Interviewer: The target is a TetR/AcrR family transcriptional regulator C-terminal ligand-binding domain-containing protein: MAAYRRLATTAPLPDTGTLRGDVLELLRGANRHWSSPLGAILRELLSAAGGATDFLAQLQDRSGEAAAAPWLTVLGRAVARGEVAPEALHPRVATVAVVLLRNEFVVRGVPTAPDDVLVEITDEVYLPLVRSRGTAPG

The starting binder is a nanobody, numbered sequentially along its chain: EVQLQASGGGLVQAGGSLRLSCAASRSILSFILMGWYRQAPGKQRELVASIVNDGTTFYPDSVKGRFAISRDNAENTVYLQMNSLKPEDTAVYYCNTYTFRGGNFWGQGTQVTVSS

Backbone model:
């Protein structure tokens, strides 16, 4: 059986009472995961050329949908409590923060992202994007 | 695609109760957010209850304490229990969902009429 069957049932989601707090905790969790020895090995394999690249891309595709679920659930709670508009509830919007964090590891090659980078992603990119959904375009 | 079938509407006297059902064509475990909305003639559609996939529920003040949303994962159905109904609750009621894949789906409406 594939390890992905027990997958998204692992850690409880953050429930800090605000979208900002929940997103920061999710980013901190992802940062710990990608800073781990396994995360470093996977990043090195991802950067390698050749046939292994196709295999790693398939693994990322399967884990990518499972990785999006926590972001959508946290955002769904924020929508439900009226903190943000339901128009924010889209997978591309919900996952933008973790995509930017992944860029730190995969492209910039950092061993870990400093916490102030996580705060910057949250406050300067994620929250303005999410909060702008449901505002009529100008 | 997701199909939603709302039912359970009807005519009821003020103070009465109704239970609406929203049956889904797919497992509701694939839904992030399920909600009930209503629209009276000449008014904007408004949310009256929502439930997140983690079980968290929300209600506007106009119905809080009178309406309760719940779900049955085994039957792929979301319910709206409406108690202490008022003539102001008269509307067409719609169920709605947002899925993990980014889809937003609406059911057909069911009419609720509360006589004074």

Designer: All the structures and binding outcomes here are predicted rather than measured.

Interviewer: What does Phe58→Glu do in the binder's CDR2?

Designer: Predicted affinity increases. Both side chains lie against target Ala80 and Arg81, but glutamate's negative charge probably suits the arginine better, even without a modelled salt bridge. This mutant becomes the working design.

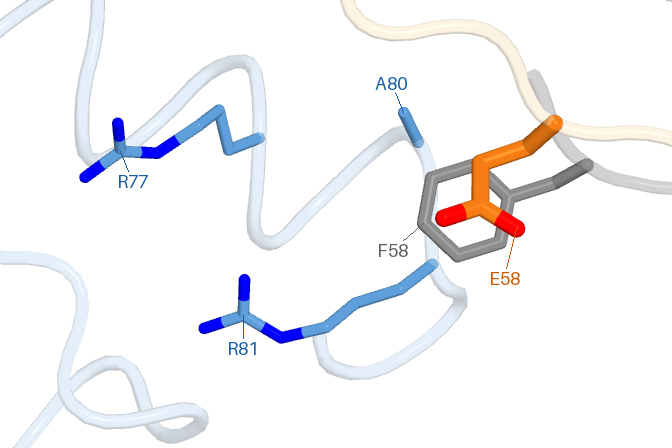
Phe58→Glu beside target Arg77, Ala80 and Arg81, with the old side chain gray, the new one orange and target residues blue. Only one of the repeated predictions is pictured each time, with dashes for its possible hydrogen bonds; the text counts only contacts that most of the models share.

Interviewer: And Ser50→Ile + Val52→Thr + Thr56→Ala, also in CDR2?

Designer: Predicted affinity decreases sharply. Binder Val52 normally rests on target Gly76 and Arg77, while Ser50 and Thr56 only graze that helix. The mutant has no reliable placement, so no single swap can be blamed.

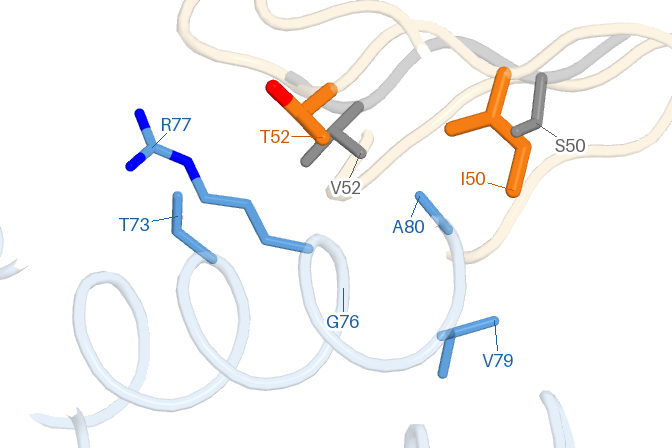
Val52→Thr and Ser50→Ile near target Gly76, Arg77 and Ala80.

Interviewer: What about Ile32→Leu + Val52→Asp?

Designer: There is a large decrease in predicted affinity, and no convincing complex forms. In CDR1, Ile32 had met target Leu72 and Leu89. Leucine reshapes that contact, while aspartate may bury a charge against target Gly76.

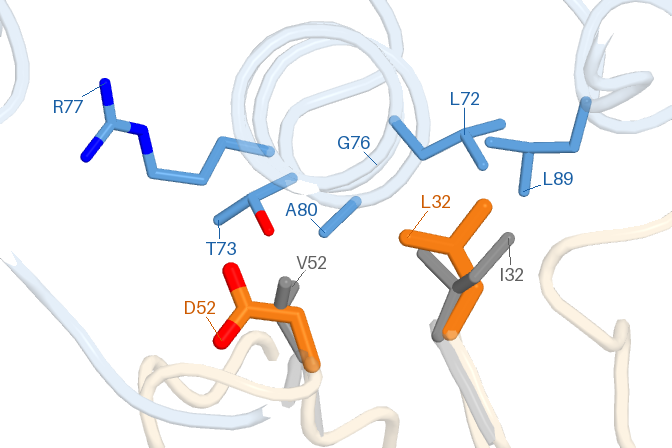
Ile32→Leu and Val52→Asp overlaid on the earlier pose, with target Leu72, Gly76, Arg77 and Leu89.

Interviewer: How does Ile32→Asn + Asn53→Leu fare?

Designer: Its predicted affinity decreases greatly, and its docking is uncertain. One swap puts a polar group by the target's leucines, and the other removes the amide that hydrogen-bonds to target Thr73. Either could contribute.

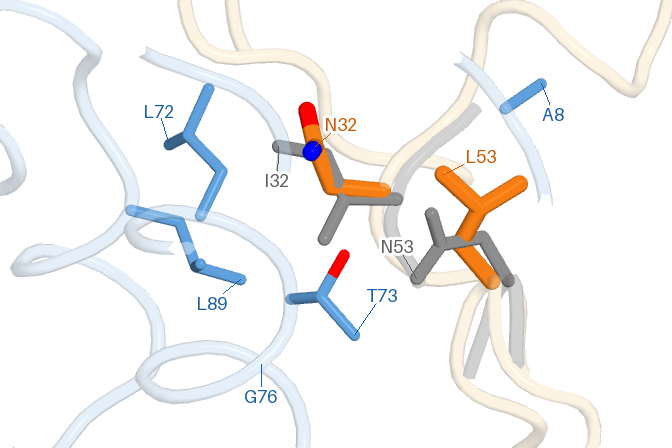
Ile32→Asn and Asn53→Leu overlaid on the earlier pose, with target Leu72, Thr73 and Leu89.

Interviewer: What happens with Glu58→Asp?

Designer: Predicted affinity decreases. Aspartate keeps the charge and still touches target Ala80, but loses Arg81, suggesting that reach matters. The working design keeps Glu58.

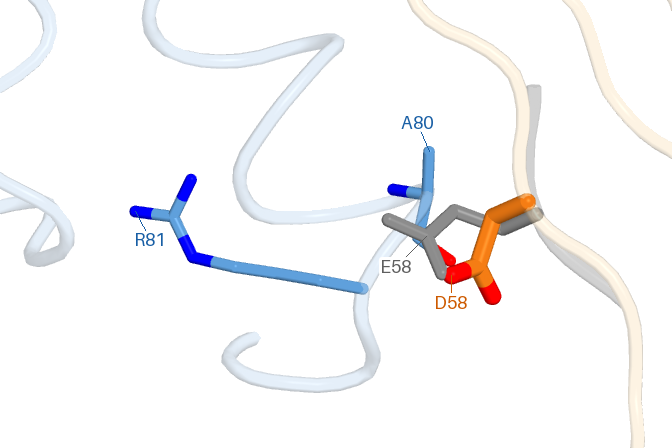
Glu58→Asp beside target Ala80 and Arg81.

Interviewer: And Asn53→Phe?

Designer: Predicted affinity is about unchanged. The hydrogen bond to target Thr73 disappears, and the ring settles against target Tyr4, perhaps in compensation. The binder retains Asn53.

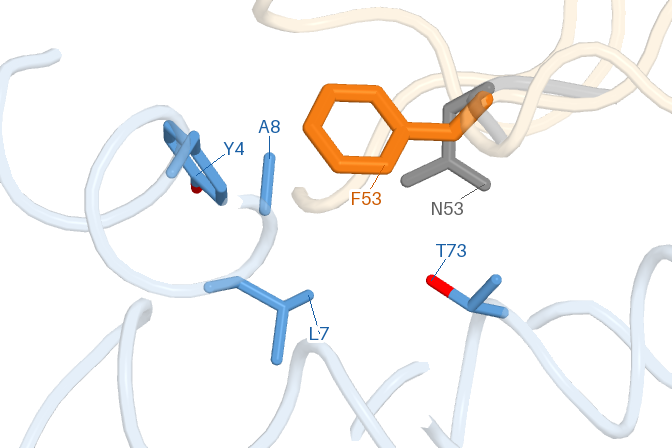
Asn53→Phe with target Tyr4 and Thr73.

Interviewer: What comes of Asn53→Asp + Tyr98→His?

Designer: An increase in predicted affinity, and both swaps carry forward. Binder Asp53 preserves the hydrogen bond to target Thr73, and His98 in CDR3 covers target Pro86 and Leu89 as tyrosine did. An acid may suit nearby target Arg5, but the unchanged contacts don't reveal which swap helps.

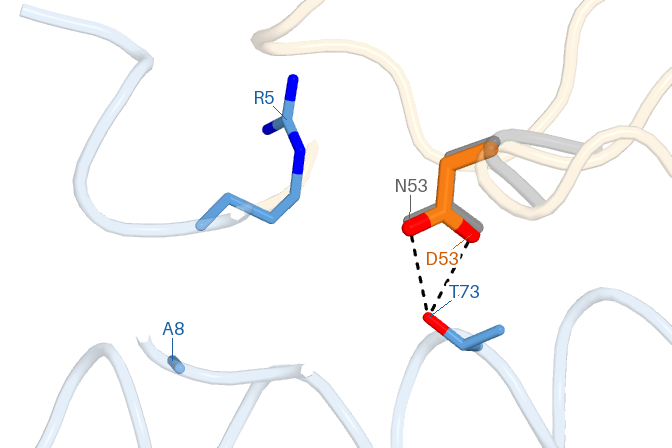
Asn53→Asp with target Arg5 and Thr73.

Interviewer: How about Ile32→Val + Arg101→Lys + Gly103→Arg?

Designer: Predicted affinity increases, making this the working design. Binder Val32 still meets target Leu72 and Leu89, Lys101 keeps CDR3's salt bridge to target Glu65, and position 103 still has no stable partner. These contacts leave the gain unexplained.

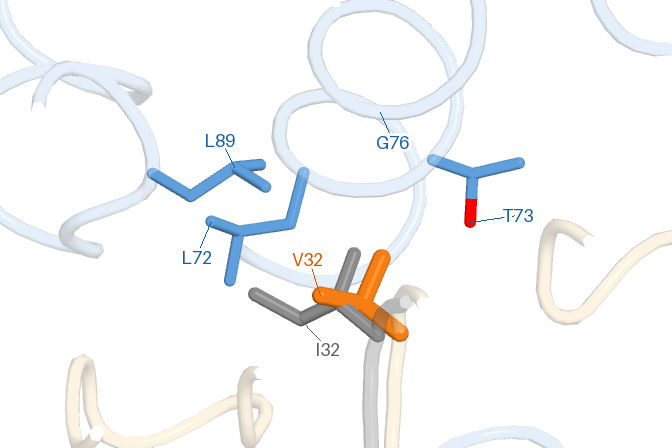
Ile32→Val beside target Leu72 and Leu89.

Interviewer: And Leu29→Met + Val52→Gln + Gly102→Tyr, across all three loops?

Designer: Predicted affinity decreases steeply, with no trustworthy binding mode. Beforehand, binder Leu29 leans on target Arg5 and forms a backbone hydrogen bond with it, while Gly102 skims the target loop from Leu89 to Pro91. Larger side chains at binder positions 52 and 102 may crowd the interface.

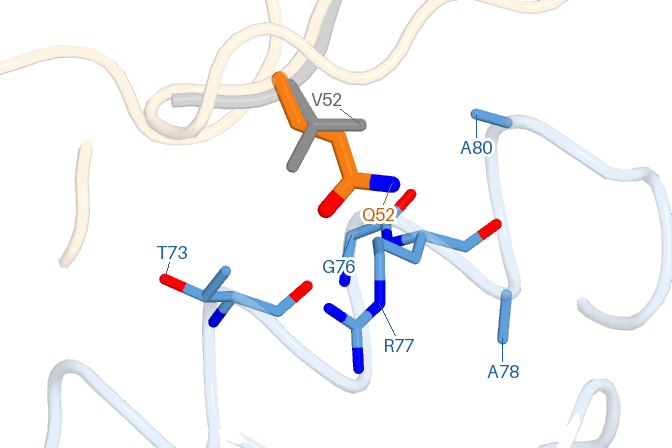
Val52→Gln overlaid on the earlier pose, with target Gly76 and Arg77.

Interviewer: What does Lys101→Ser do?

Designer: Predicted affinity holds roughly steady. Serine gives up the salt bridge to target Glu65 and merely brushes Pro91, so that bridge seems dispensable. Lys101 stays in the working design.

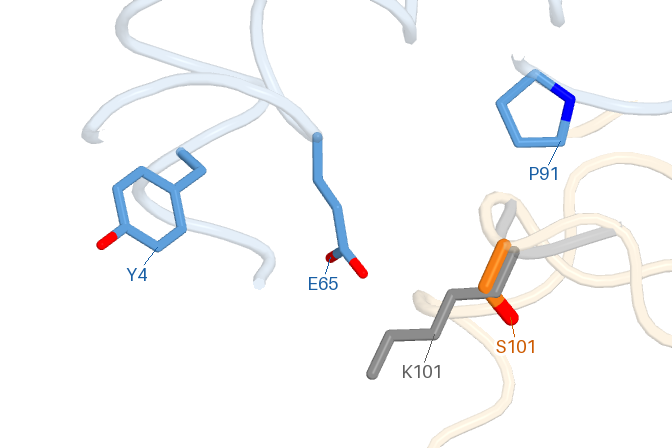
Lys101→Ser with target Glu65 and Pro91.

Interviewer: And Leu29→Ser + Thr57→Ile + Asn104→Ser?

Designer: There is little change in predicted affinity. Binder position 29 lets go of target Arg5, apparently at little cost, while positions 57 and 104 make no lasting contact before or after. None of these swaps is kept.

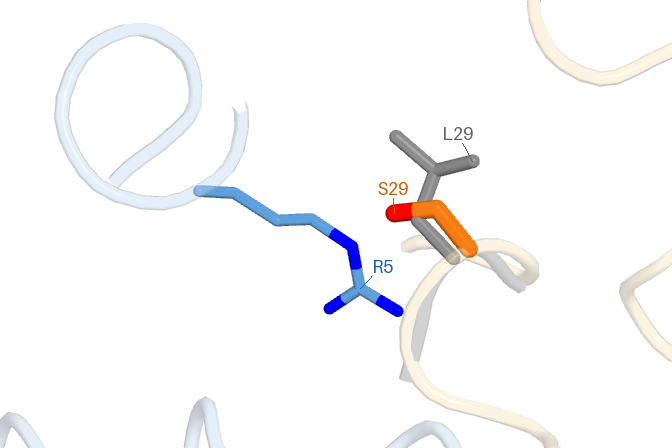
Leu29→Ser with target Arg5.

Interviewer: What about Leu29→Phe + Leu33→His in CDR1?

Designer: Predicted affinity decreases markedly. Binder Phe29 loses target Arg5, though Ser50 gains contact with target Ala80. His33 takes leucine's place against target Val79 and Leu89. Since losing the Arg5 contact was tolerated before, a polar ring on this hydrophobic patch is the likelier problem.

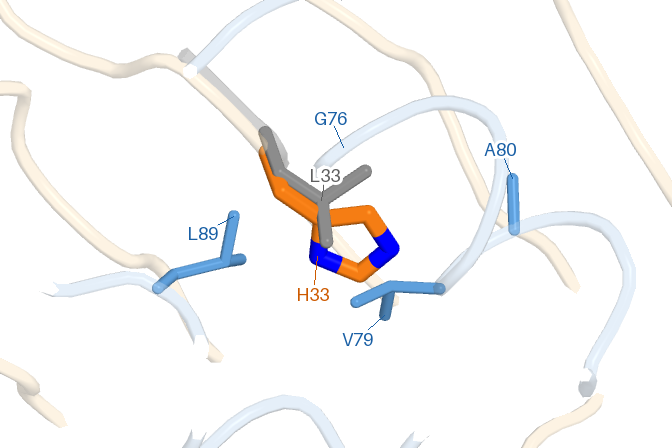
Leu33→His beside target Val79 and Leu89.

Interviewer: How does Leu33→Val + Val52→Tyr + Gly102→Thr turn out?

Designer: It brings a large decrease in predicted affinity and cannot be placed reliably. Valine may fall short of target Val79 and Leu89, and tyrosine may be too bulky against target Gly76, but the swaps' effects can't be separated.

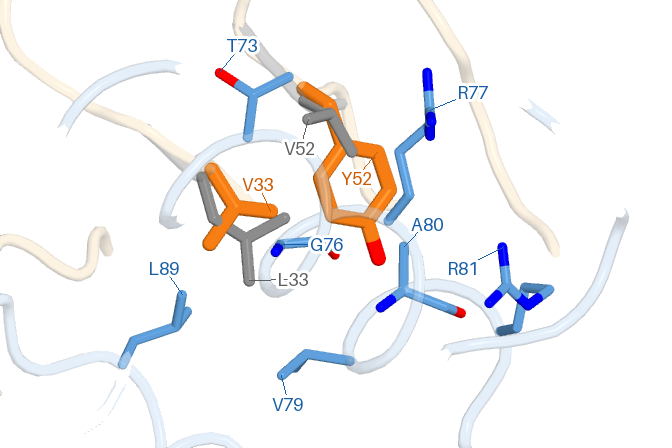
Val52→Tyr and Leu33→Val overlaid on the earlier pose, with target Gly76, Arg77, Val79 and Leu89.

Interviewer: And Asp53→Asn + Glu58→Val + Lys101→Arg?

Designer: Predicted affinity decreases. In the working design, Asp53 now also forms a salt bridge with target Arg5, which asparagine loses while still holding Thr73. Binder Val58 misses target Arg81, and Arg101 leaves target Glu65. Given the tolerance for serine at 101, the first two losses probably matter more.

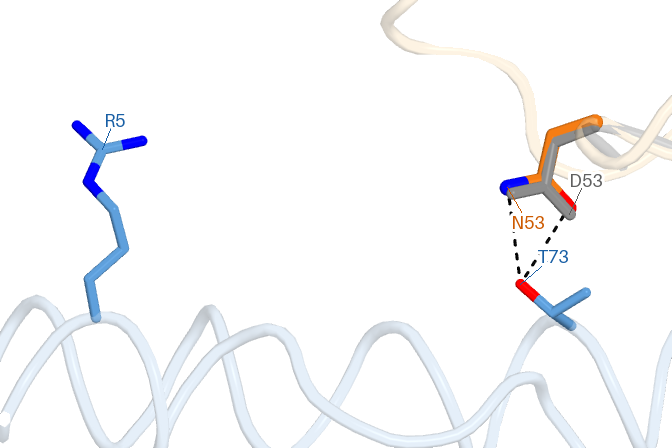
Asp53→Asn with target Arg5 and Thr73.

Interviewer: What follows from Val32→Ile + Leu33→Phe + Phe100→His?

Designer: A sharp decrease in predicted affinity. Binder Phe100 had pressed against target Arg5, Ala69 and Leu72, whereas histidine makes only glancing contacts. Phe33 adds target Ala80, while Ile32 loses target Leu89. Weaker CDR3 packing and crowding in CDR1 are both plausible causes.

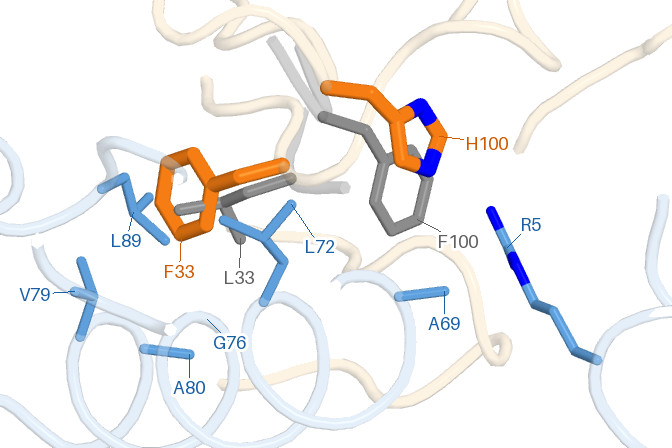
Leu33→Phe and Phe100→His with target Arg5, Ala69, Leu72, Val79 and Leu89.

Interviewer: How about Leu29→Pro + Phe100→Ile?

Designer: This mutant's predicted affinity decreases. Binder Ile100 still reaches target Ala69 and Leu72, but both swapped positions lose target Arg5. The broader phenylalanine ring probably fills this site better, though proline could also alter CDR1.

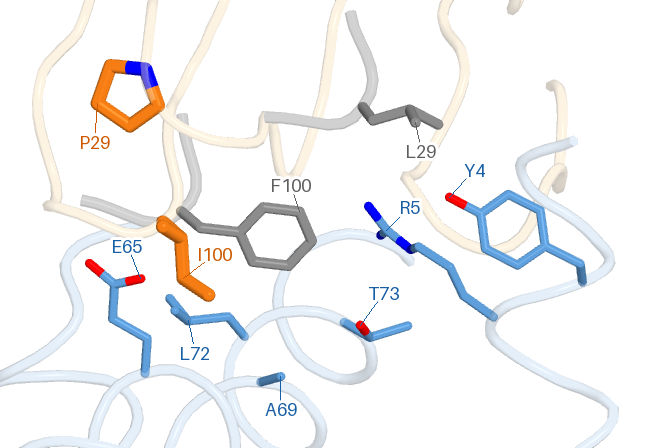
Phe100→Ile and Leu29→Pro with target Arg5, Ala69 and Leu72.

Interviewer: And His98→Gly + Gly102→Trp?

Designer: Predicted affinity decreases greatly, and the binder docks differently. Glycine gives up histidine's hold on target Pro86 and Leu89. Tryptophan spreads over target Leu72, Leu89, His90 and Pro91, but may displace the binder in doing so.

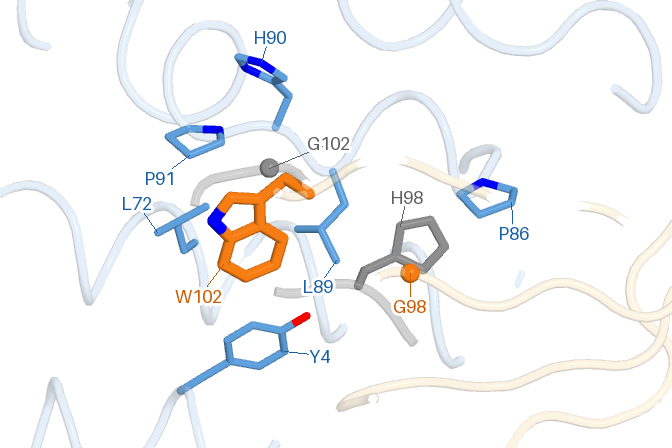
Gly102→Trp and His98→Gly with target Leu72, Pro86, Leu89, His90 and Pro91.

Interviewer: What does Leu33→Phe + Val52→Thr do?

Designer: Predicted affinity decreases steeply. Binder Thr52 still sits on target Gly76 and Arg77, and Phe33 adds target Gly76 and Ala80 to leucine's contacts. Touching more need not mean fitting better: the ring may crowd the helix, or threonine's hydroxyl may be buried without a partner.

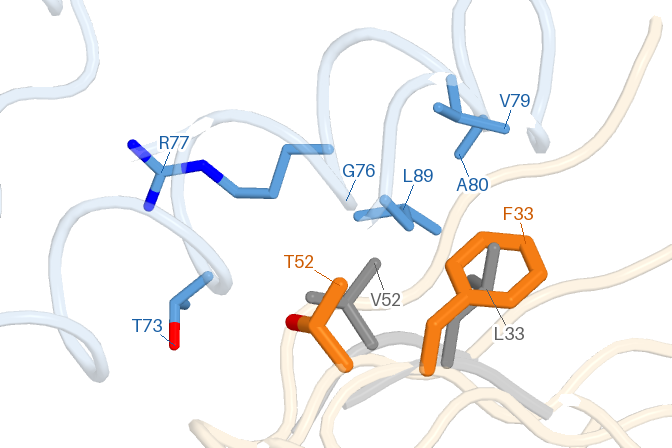
Leu33→Phe and Val52→Thr with target Gly76, Arg77, Val79 and Ala80.

Interviewer: Which design comes out best overall?

Designer: The one carrying Ile32→Val + Asn53→Asp + Phe58→Glu + Tyr98→His + Arg101→Lys + Gly103→Arg. Its predicted affinity is far above the starting binder's, and its interface is modelled with confidence.

Its sequence is: EVQLQASGGGLVQAGGSLRLSCAASRSILSFVLMGWYRQAPGKQRELVASIVDDGTTEYPDSVKGRFAISRDNAENTVYLQMNSLKPEDTAVYYCNTHTFKGRNFWGQGTQVTVSS

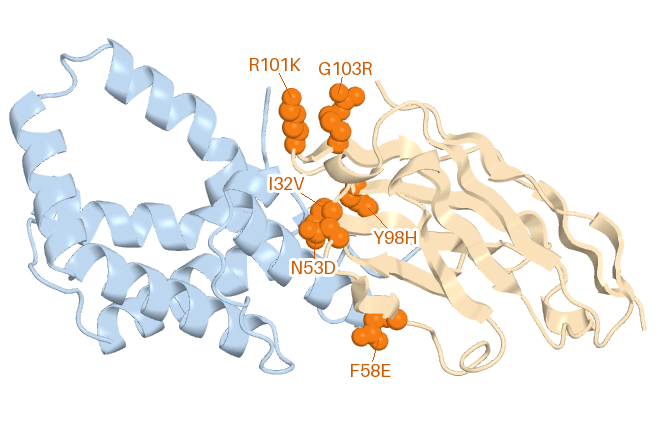
The whole final complex, with the target pale blue, the binder pale orange and side chains that differ from the start as orange spheres.

Interviewer: So what does this target want from a binder?

Designer: The predictions favor a compact hydrophobic center with acids alongside. Binder Val32 and Leu33 cover target Leu72, Val79 and Leu89, and Val52 fits against target Gly76 and Arg77. In CDR3, Phe100 lies on target Arg5, Ala69 and Leu72, while a ring at 98 covers target Pro86 and Leu89. Binder Asp53, Asp54 and Glu58 face target Arg5, Arg77 and Arg81 respectively, though only Glu58's benefit is isolated, and there the longer acid is preferred. Binder positions 29 and 101 appear more forgiving.

The predictions disfavor mutants with polar or bulky replacements at binder positions 33 and 52, a large residue at 102, no ring at 98 or no phenylalanine at 100. Those swaps all came in combinations, so each warning remains an inference.